The target is large ribosomal subunit protein eL38: MPKEVKDIKHFLLIARRKDARSVIIKRNSERVTRQGNTKFKVRCSRYLYTLSVGDKEKAEKLKQSLPPGLNVKEIKPNSKST

The starting antibody Fv has a heavy chain (HC) and a light chain (LC), each numbered sequentially: VH: QVQLQESGPGLVKPSETLSLTCTVSGFIGEFTALHWVRQAPGKGLEWLGVIWGDGYAYYNTPFTSRLTISVDTSKNQFSLKLSSVTAADTAVYYCARHGENGNMHWGQGTLVTVSS VL: EIVLTQSPDFQSVTPKEKVTITCRASQSVSSNLHWYQQKPDQSPKLLIKHASTLASGIPSRFSGSGSGTDFTLTINSLEAEDAATYYCQQTGSWVLTFGQGTKLEIK

Backbone model:
Amino acid sequence: MPKEVKDIKHFLLIARRKDARSVIIKRNSERVTRQGNTKFKVRCSRYLYTLSVGDKEKAEKLKQSLPPGLNVKEIKPNSKST
Amino acid sequence: QVQLQESGPGLVKPSETLSLTCTVSGFIGEFTALHWVRQAPGKGLEWLGVIWGDGYAYYNTPFTSRLTISVDTSKNQFSLKLSSVTAADTAVYYCARHGENGNMHWGQGTLVTVSS
Amino acid sequence: EIVLTQSPDFQSVTPKEKVTITCRASQSVSSNLHWYQQKPDQSPKLLIKHASTLASGIPSRFSGSGSGTDFTLTINSLEAEDAATYYCQQTGSWVLTFGQGTKLEIK
């Protein structure tokens, strides 16, 4: 049930919906270029909407723009266990 | 470096409208989130609401009938109007937003006293 | 509304001691719990974001832990300048709420 969302404005409008429940933020690391992408996934009643953001600065600004009331969980790409 | 400054009258009569403006350094983008928080003397912090640069606002439940938050991105300003004030609305009012490093930045606060 | 209950309300502590302040949420906020420090006549200052991430410029003697409903702020080796009121805040619901505060004094 994933749906791709192509721009930040549309994602934020979805995130403001009353049926939006949670947001998962997953940063994918890039081992060679240090360039990665960040996926934002907002869960609503019917669909999981996914936005991919390649620019780290834009991803950080999007995190700051999320409405309150969403259960936001950020997953780091390189959690090391010792 | 993000800076915020609250401004407005320090004294408001009961039943009138409390009106404050926050001036924000840096641009207010369409999806910049901007908050108002207050603190009654000797009391804890109370969140009032949020507005984004596109004009969408959301209010704390007790304030939905009395509170209006608005934004003017061309002036890097957002404002608060609280109608029908009583002595219970006496507080220091703060505005806040995120800075470039993700930290929340607060204004200095302005005391508003509701008194005859 | 998510109610945040801090414990204790007040604590008088000796410098260099370890201080622990707790915050309990009435329902899960996942890791959307933040800690603020407020000194008299000053605006709140962010210490810890998202339960355990130290905010930029905050001394490493501050740390946070917890997830869901139970959270802890720890100050290792208390400094005199840490005398303040501490608040937890949640952003896991549309209505943001703060704990009632914990006043920390030096004695």

Every structure and binding outcome here comes from computation, and none from experiment.

Should I prioritize HC tyrosine 56 to aspartate, in CDR-H2, when the starting model is too uncertain to show what the tyrosine touches? Yes, predicted binding rises sharply, and this variant becomes the incumbent, the design to beat. HC Asp56 lies against target Arg16 and forms a salt bridge with it. Pairing opposite charges probably helps anchor an antibody that otherwise has no clear placement.

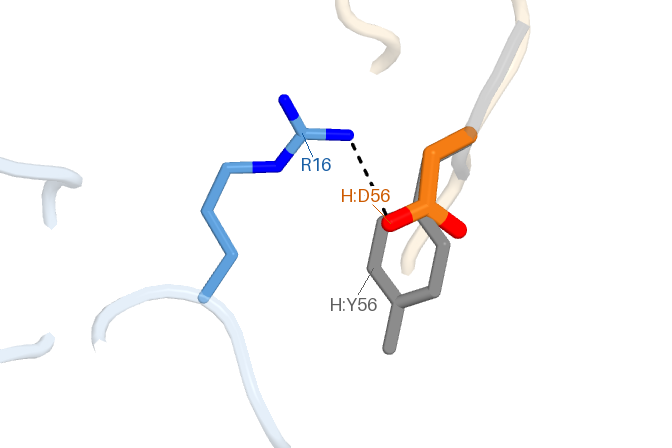
HC tyrosine 56 to aspartate is shown by target Arg16, with the old binder laid onto the new pose, the old side chain gray, the new one orange and the target residue blue. Throughout, dashed lines are the polar contacts of just the one model drawn; the description keeps to bonds found in a majority of the models.

Would HC glycine 29 to aspartate, at a CDR-H1 position with no lasting target contact, beat the incumbent if it were built? Probably not; it is predicted to fall far short. The variant cannot be placed reliably on the target. No lost contact of the glycine explains this, though the loop may depend on its flexibility or small size.

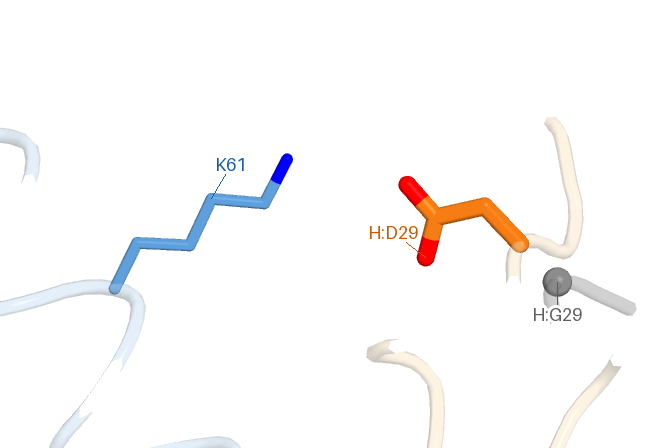
HC glycine 29 to aspartate is shown with target Lys61.

Is HC histidine 98 to lysine worth pursuing, given that this CDR-H3 histidine only grazes target Pro68? Not on this incumbent, where it is expected to bind far worse. The model finds no dependable arrangement for the complex. A longer, positively charged side chain may fit poorly among the present neighbours.

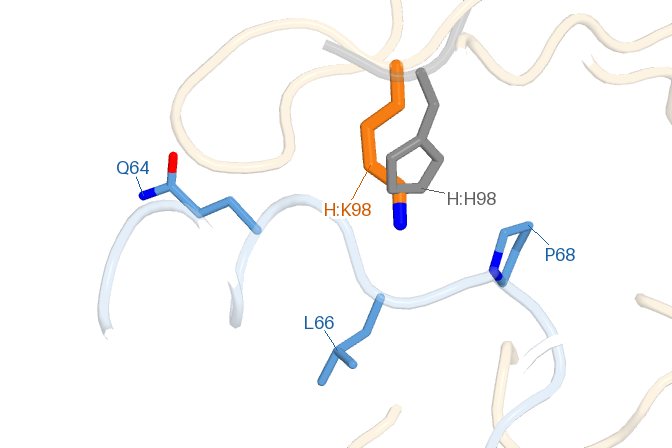
HC histidine 98 to lysine is laid onto the earlier pose, near target Gln64, Leu66 and Pro68.

Should I prioritize a variant combining HC phenylalanine 31 to leucine, threonine 32 to aspartate and aspartate 56 to tyrosine? In CDR-H1, HC Phe31 rests against target Lys9, Leu12, Leu13 and Arg16, while HC Thr32 has no regular partner; HC Asp56 pairs with target Arg16. There is no particular reason to, since predicted binding is about the same, and the incumbent stays.

The antibody does shift. HC Leu31 meets target Ile8 and Lys61, and its backbone hydrogen-bonds to target Ser65. HC Asp32 forms a salt bridge with target Lys61, and HC Tyr56 lies against target Arg16. HC Trp52 gains a hydrogen bond to the backbone of target Ser65, but HC Arg97 approaches the like charge of target Lys61, and some contacts with target Lys18, Pro68 and Asn71 disappear. The gains and losses seem to cancel.

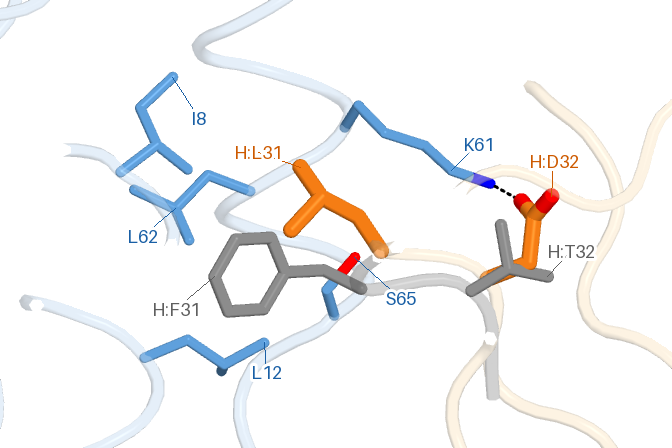
HC phenylalanine 31 to leucine and threonine 32 to aspartate are shown near target Ile8, Lys61 and Ser65, with the old binder laid onto the new pose.

Would HC threonine 32 to aspartate alone, replacing a residue with no consistent hold on the target, beat the incumbent? Probably not; computed binding is much weaker, and the complex has no trustworthy pose. The aspartate's salt bridge in the previous trial apparently depends on one or both accompanying mutations.

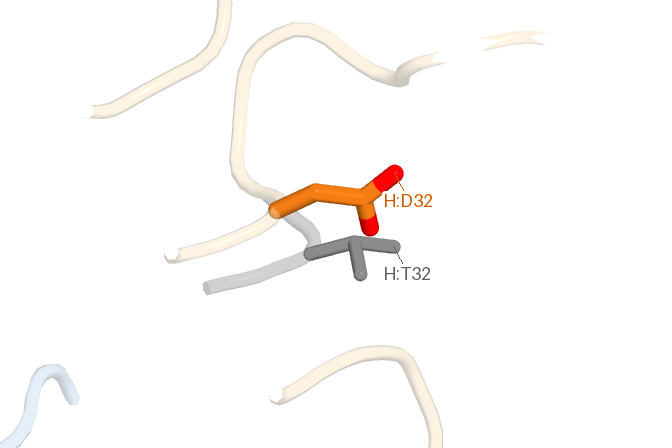
HC threonine 32 to aspartate is shown with no target residue close enough to draw.

Is it worth pursuing HC alanine 33 to isoleucine and tryptophan 52 to tyrosine together with LC glycine 92 to serine? HC Ala33 touches target Pro68, HC Trp52 leans on target Arg16, and LC Gly92, in CDR-L3, shares a backbone hydrogen bond with target Asn71. No, the combination is predicted to bind far worse, and its placement is uncertain. Crowding by isoleucine or loss of the broad tryptophan ring could be responsible, but this trial cannot separate the three mutations.

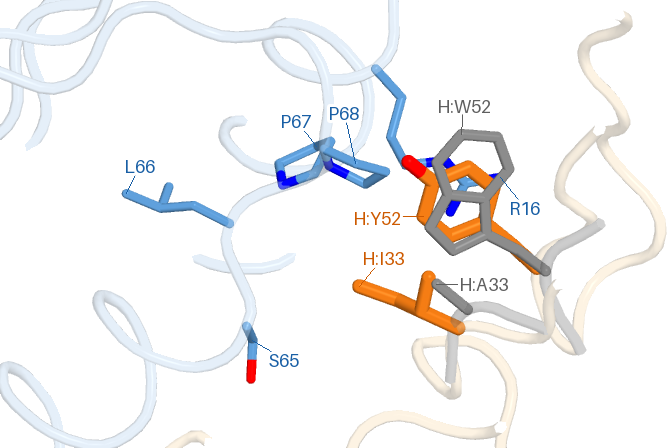
HC tryptophan 52 to tyrosine and alanine 33 to isoleucine are shown near target Arg16, Ser65, Pro67 and Pro68.

Should I prioritize HC aspartate 54 to arginine, where the CDR-H2 aspartate forms a salt bridge with target Arg16? No, move it down the list; modelled binding falls steeply, and no clear pose emerges. Reversing the charge probably turns attraction to target Arg16 into repulsion.

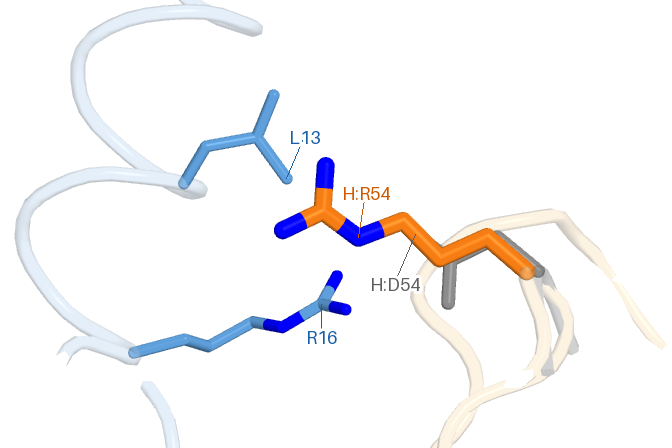
HC aspartate 54 to arginine is laid onto the earlier pose, beside target Leu13 and Arg16.

Would a variant with HC phenylalanine 31 to alanine, LC glycine 92 to histidine and LC tryptophan 94 to histidine beat the incumbent? HC Phe31 covers the target helix around Leu12, LC Gly92 bonds to the backbone of target Asn71, and LC Trp94 sits against target Pro68 and Gly69. Probably not; it is expected to trail badly, and the model cannot settle on a complex. Shrinking two large aromatic side chains plausibly removes useful packing, although no single mutation can be blamed.

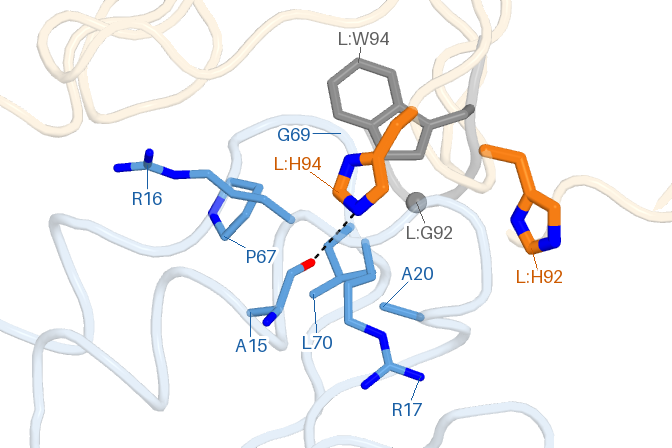
LC tryptophan 94 to histidine and glycine 92 to histidine are shown near target Arg16, Pro67, Gly69 and Leu70.

Is HC tyrosine 58 to lysine worth pursuing, where the CDR-H2 tyrosine rests against target Lys18? No, its predicted binding is much poorer, with no reliable placement on the target. A likely reason is that it gives up the ring's contact and brings one positive charge toward another.

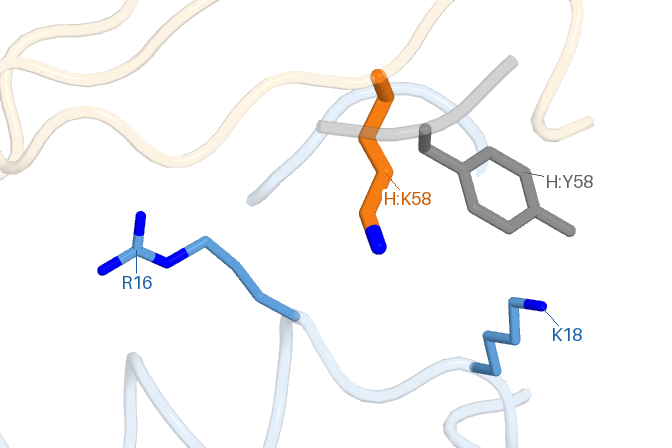
HC tyrosine 58 to lysine is shown with target Arg16 and Lys18.

Should I prioritize HC phenylalanine 31 to tyrosine, aspartate 54 to tyrosine and alanine 57 to lysine together? HC Phe31 lies on the target helix around Leu12, HC Asp54 pairs with target Arg16, and HC Ala57 just brushes target Lys18. No, predicted binding drops a long way, and the pose becomes uncertain. Removing an acid and adding a base near these positive target residues may hurt, but the individual effects are unresolved.

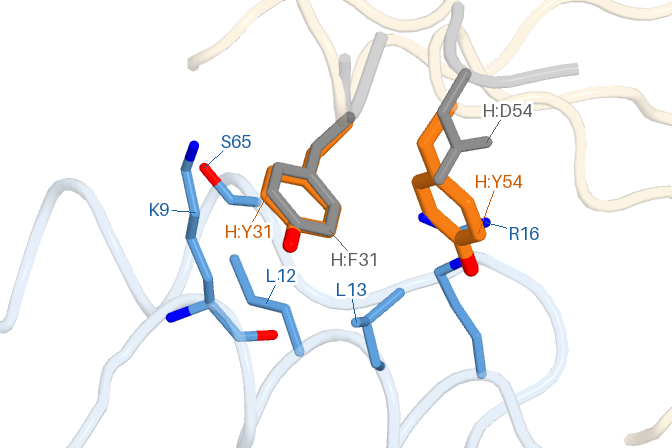
HC phenylalanine 31 to tyrosine and aspartate 54 to tyrosine are laid onto the earlier pose, near target Lys9, Leu12, Leu13 and Arg16.

Would HC phenylalanine 31 to leucine, alanine 33 to valine and histidine 98 to lysine, built together, beat the incumbent? HC Phe31 contacts target Lys9, Leu12, Leu13 and Arg16, while HC Ala33 and, faintly, HC His98 touch target Pro68. Most likely, yes; predicted binding improves, and all three mutations pass into the new incumbent.

The pose shifts. HC Leu31 fits against target Ile8, Lys61 and Ser65, with a backbone hydrogen bond to that serine. HC Val33 also meets target Ser65, and HC Lys98 lies against target Gln64. HC Trp52 gains hydrogen bonds to target Ser65, and HC Tyr58 gains one to target Lys18, while HC His35 leaves target Pro68 and LC Asn32 leaves target Asn71. A closer fit to the target helix carrying Ser65 probably outweighs those losses. Since the lysine alone fares badly, its effect seems to depend on its companions, and no one mutation earns the credit.

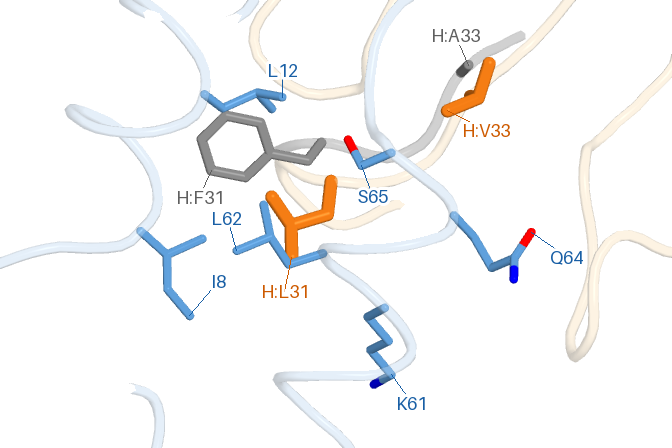
HC phenylalanine 31 to leucine and alanine 33 to valine are shown near target Ile8, Lys61, Gln64 and Ser65, with the old binder laid onto the new pose.

Is HC glycine 53 to valine worth pursuing, at a CDR-H2 position that makes no persistent target contact? No, it is computed to bind far worse. The valine finds no partner either, while HC Leu31 loses its packing on target Ser65, HC Trp52 loses a hydrogen bond to that serine, and the backbone of HC Asn101 loses one to target Glu60. A branched side chain may distort the loop and unsettle its neighbours.

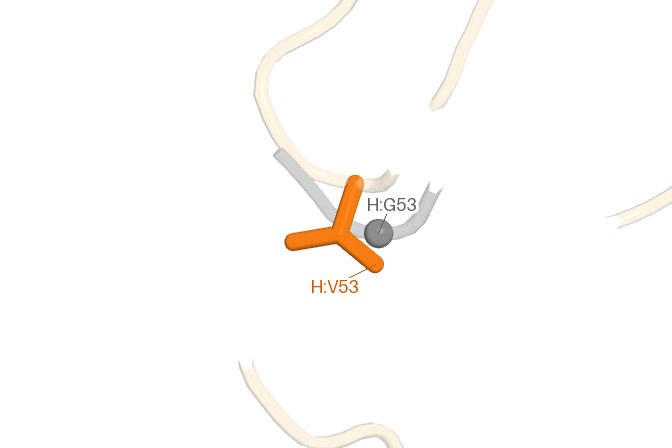
HC glycine 53 to valine is shown with no target residue near enough to include.

Should I prioritize HC tyrosine 58 to asparagine, now that the tyrosine hydrogen-bonds to target Lys18? No, predicted binding falls. HC Asn58 keeps no regular contact with the target. Asparagine can form hydrogen bonds too, but it is probably too short to reach from here.

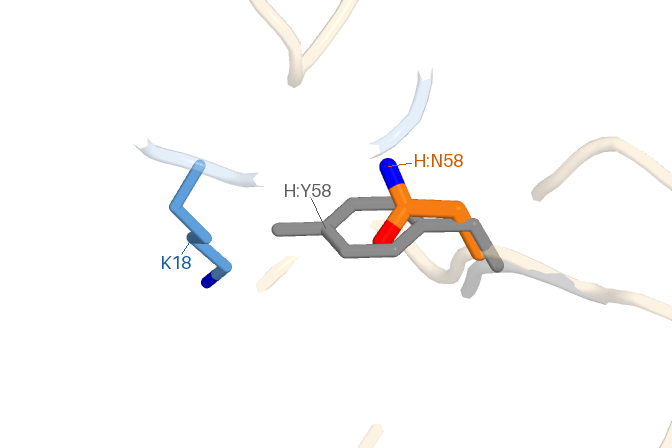
HC tyrosine 58 to asparagine is shown with target Lys18.

Would HC aspartate 56 to tyrosine, restoring the starting residue where the aspartate packs and pairs with target Arg16, beat the incumbent? Most likely, yes; modelled binding improves, and this variant becomes the incumbent. HC Tyr56 lies against target Arg16 without a salt bridge, and HC Tyr58 loses its hydrogen bond to target Lys18.

These contacts alone do not explain the gain. Aspartate is far better in the first trial, so the preference evidently depends on the surrounding design. Perhaps, in the shifted pose, a broad ring against the arginine is worth more than an extra charge.

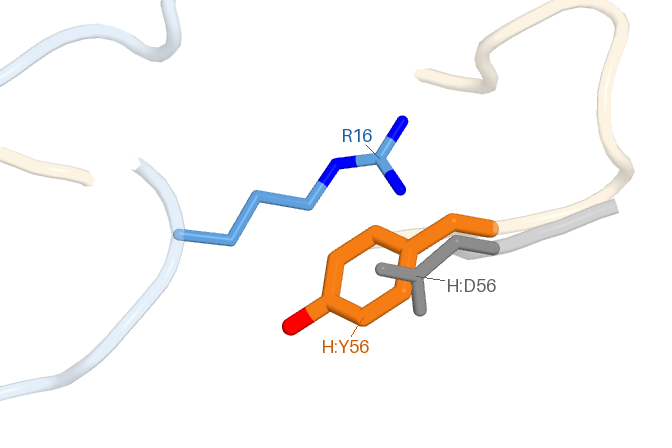
HC aspartate 56 to tyrosine is shown with target Arg16.

Is HC glutamate 100 to glycine worth pursuing, when this CDR-H3 glutamate has no stable partner on the target? Not for binding, which is predicted to be about unchanged, so the incumbent stays. HC Gly100 skims target Glu60 and Gln64, while the backbones of HC Asn101 and Gly102 lose their hydrogen bonds to those residues. The glutamate appears dispensable, and those bonds may contribute little or be offset by the closer approach.

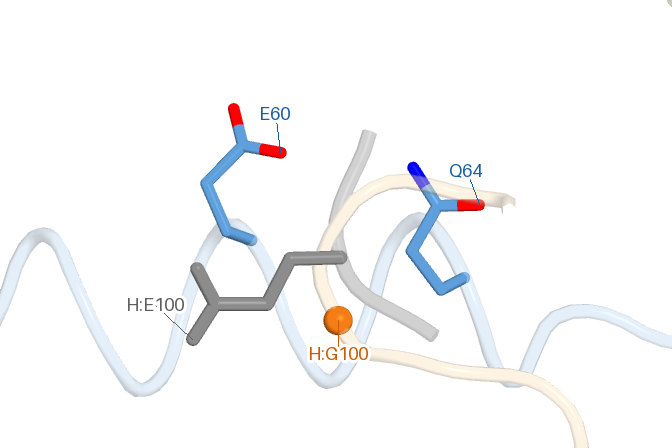
HC glutamate 100 to glycine is shown with target Glu60 and Gln64.

Should I prioritize HC tryptophan 52 to valine, where the tryptophan presses against target Arg16, Pro67 and Pro68 and hydrogen-bonds to target Ser65? No, expected binding falls sharply. HC Val52 scarcely reaches target Arg16 and Ser65, and backbone hydrogen bonds from HC Leu31, Asn101 and Gly102 vanish. New contacts from HC Tyr58 to the two target prolines and from LC Ser93 to target Gly69 do not compensate. Valine probably lacks the size to span this site, and its side chain cannot hydrogen-bond.

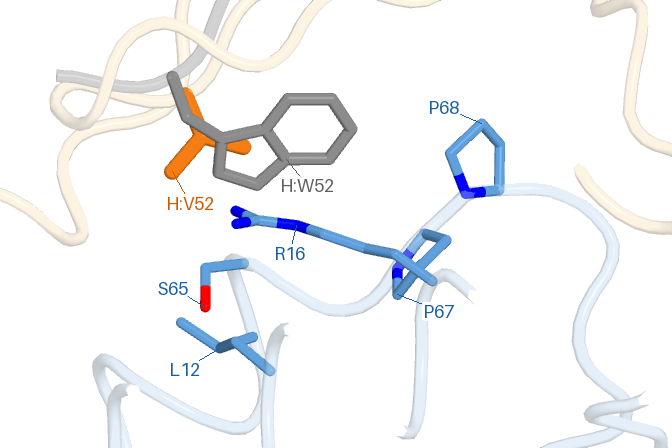
HC tryptophan 52 to valine is shown with target Leu12, Arg16, Ser65, Pro67 and Pro68.

Would HC tyrosine 56 to arginine, replacing the ring that rests on target Arg16, beat the incumbent? Probably not; they are predicted to be about even, and the tyrosine is kept. HC Arg56 still lies against target Arg16 despite their like charges, while LC Trp94 loses contact with target Pro68. Arginines can stack their flat ends, and the tie suggests that packing matters more than charge at this position in this pose.

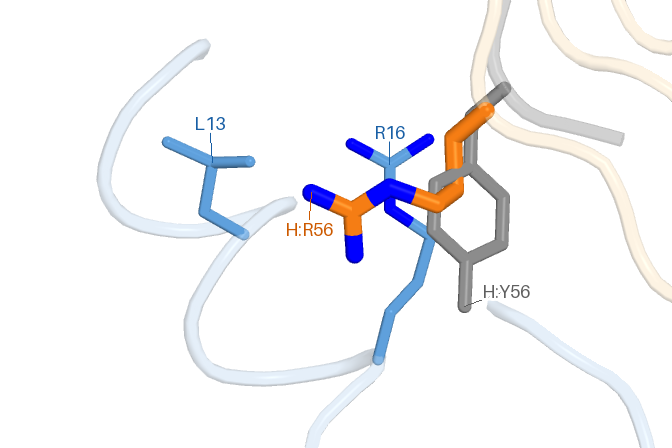
HC tyrosine 56 to arginine is shown with target Leu13 and Arg16.

The best design overall, predicted to bind far better than the start, differs from it by HC phenylalanine 31 to leucine, alanine 33 to valine and histidine 98 to lysine: VH: QVQLQESGPGLVKPSETLSLTCTVSGFIGELTVLHWVRQAPGKGLEWLGVIWGDGYAYYNTPFTSRLTISVDTSKNQFSLKLSSVTAADTAVYYCARKGENGNMHWGQGTLVTVSS VL: EIVLTQSPDFQSVTPKEKVTITCRASQSVSSNLHWYQQKPDQSPKLLIKHASTLASGIPSRFSGSGSGTDFTLTINSLEAEDAATYYCQQTGSWVLTFGQGTKLEIK

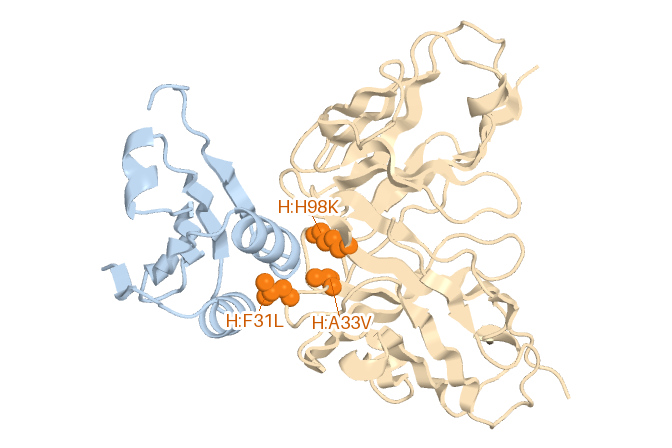
The whole final complex is shown with the target pale blue, the binder pale orange and the side chains that differ from the start as orange spheres.

The predictions favor a binder that spans the target helices carrying Arg16 and Ser65 and the target loop at Pro67 and Pro68. In the confidently modelled final complex, the large ring of HC Trp52 reaches all three. Aliphatic HC Leu31 and Val33 and the long HC Lys98 are favored as a set against target Ile8, Lys61, Gln64 and Ser65. Acidic HC Glu30 and Asp54 pair with target Lys9 and Arg16, respectively, while hydrophobic LC Trp94 and Leu96 cover the proline loop. Backbone hydrogen bonds from HC Asn101, HC Gly102 and LC Thr91 complete the interface.

In this pose, the predictions prefer a large packing side chain at HC 56, either tyrosine or arginine, and the reach of tyrosine at HC 58. They argue against shrinking HC Trp52 or putting valine in place of HC Gly53. In the earlier pose they also disfavor a positive charge at HC 54 or 58, and aspartate introduced alone at HC 29 or 32. Because preferences can change with neighbouring residues, a mutation is best judged again whenever the pose moves.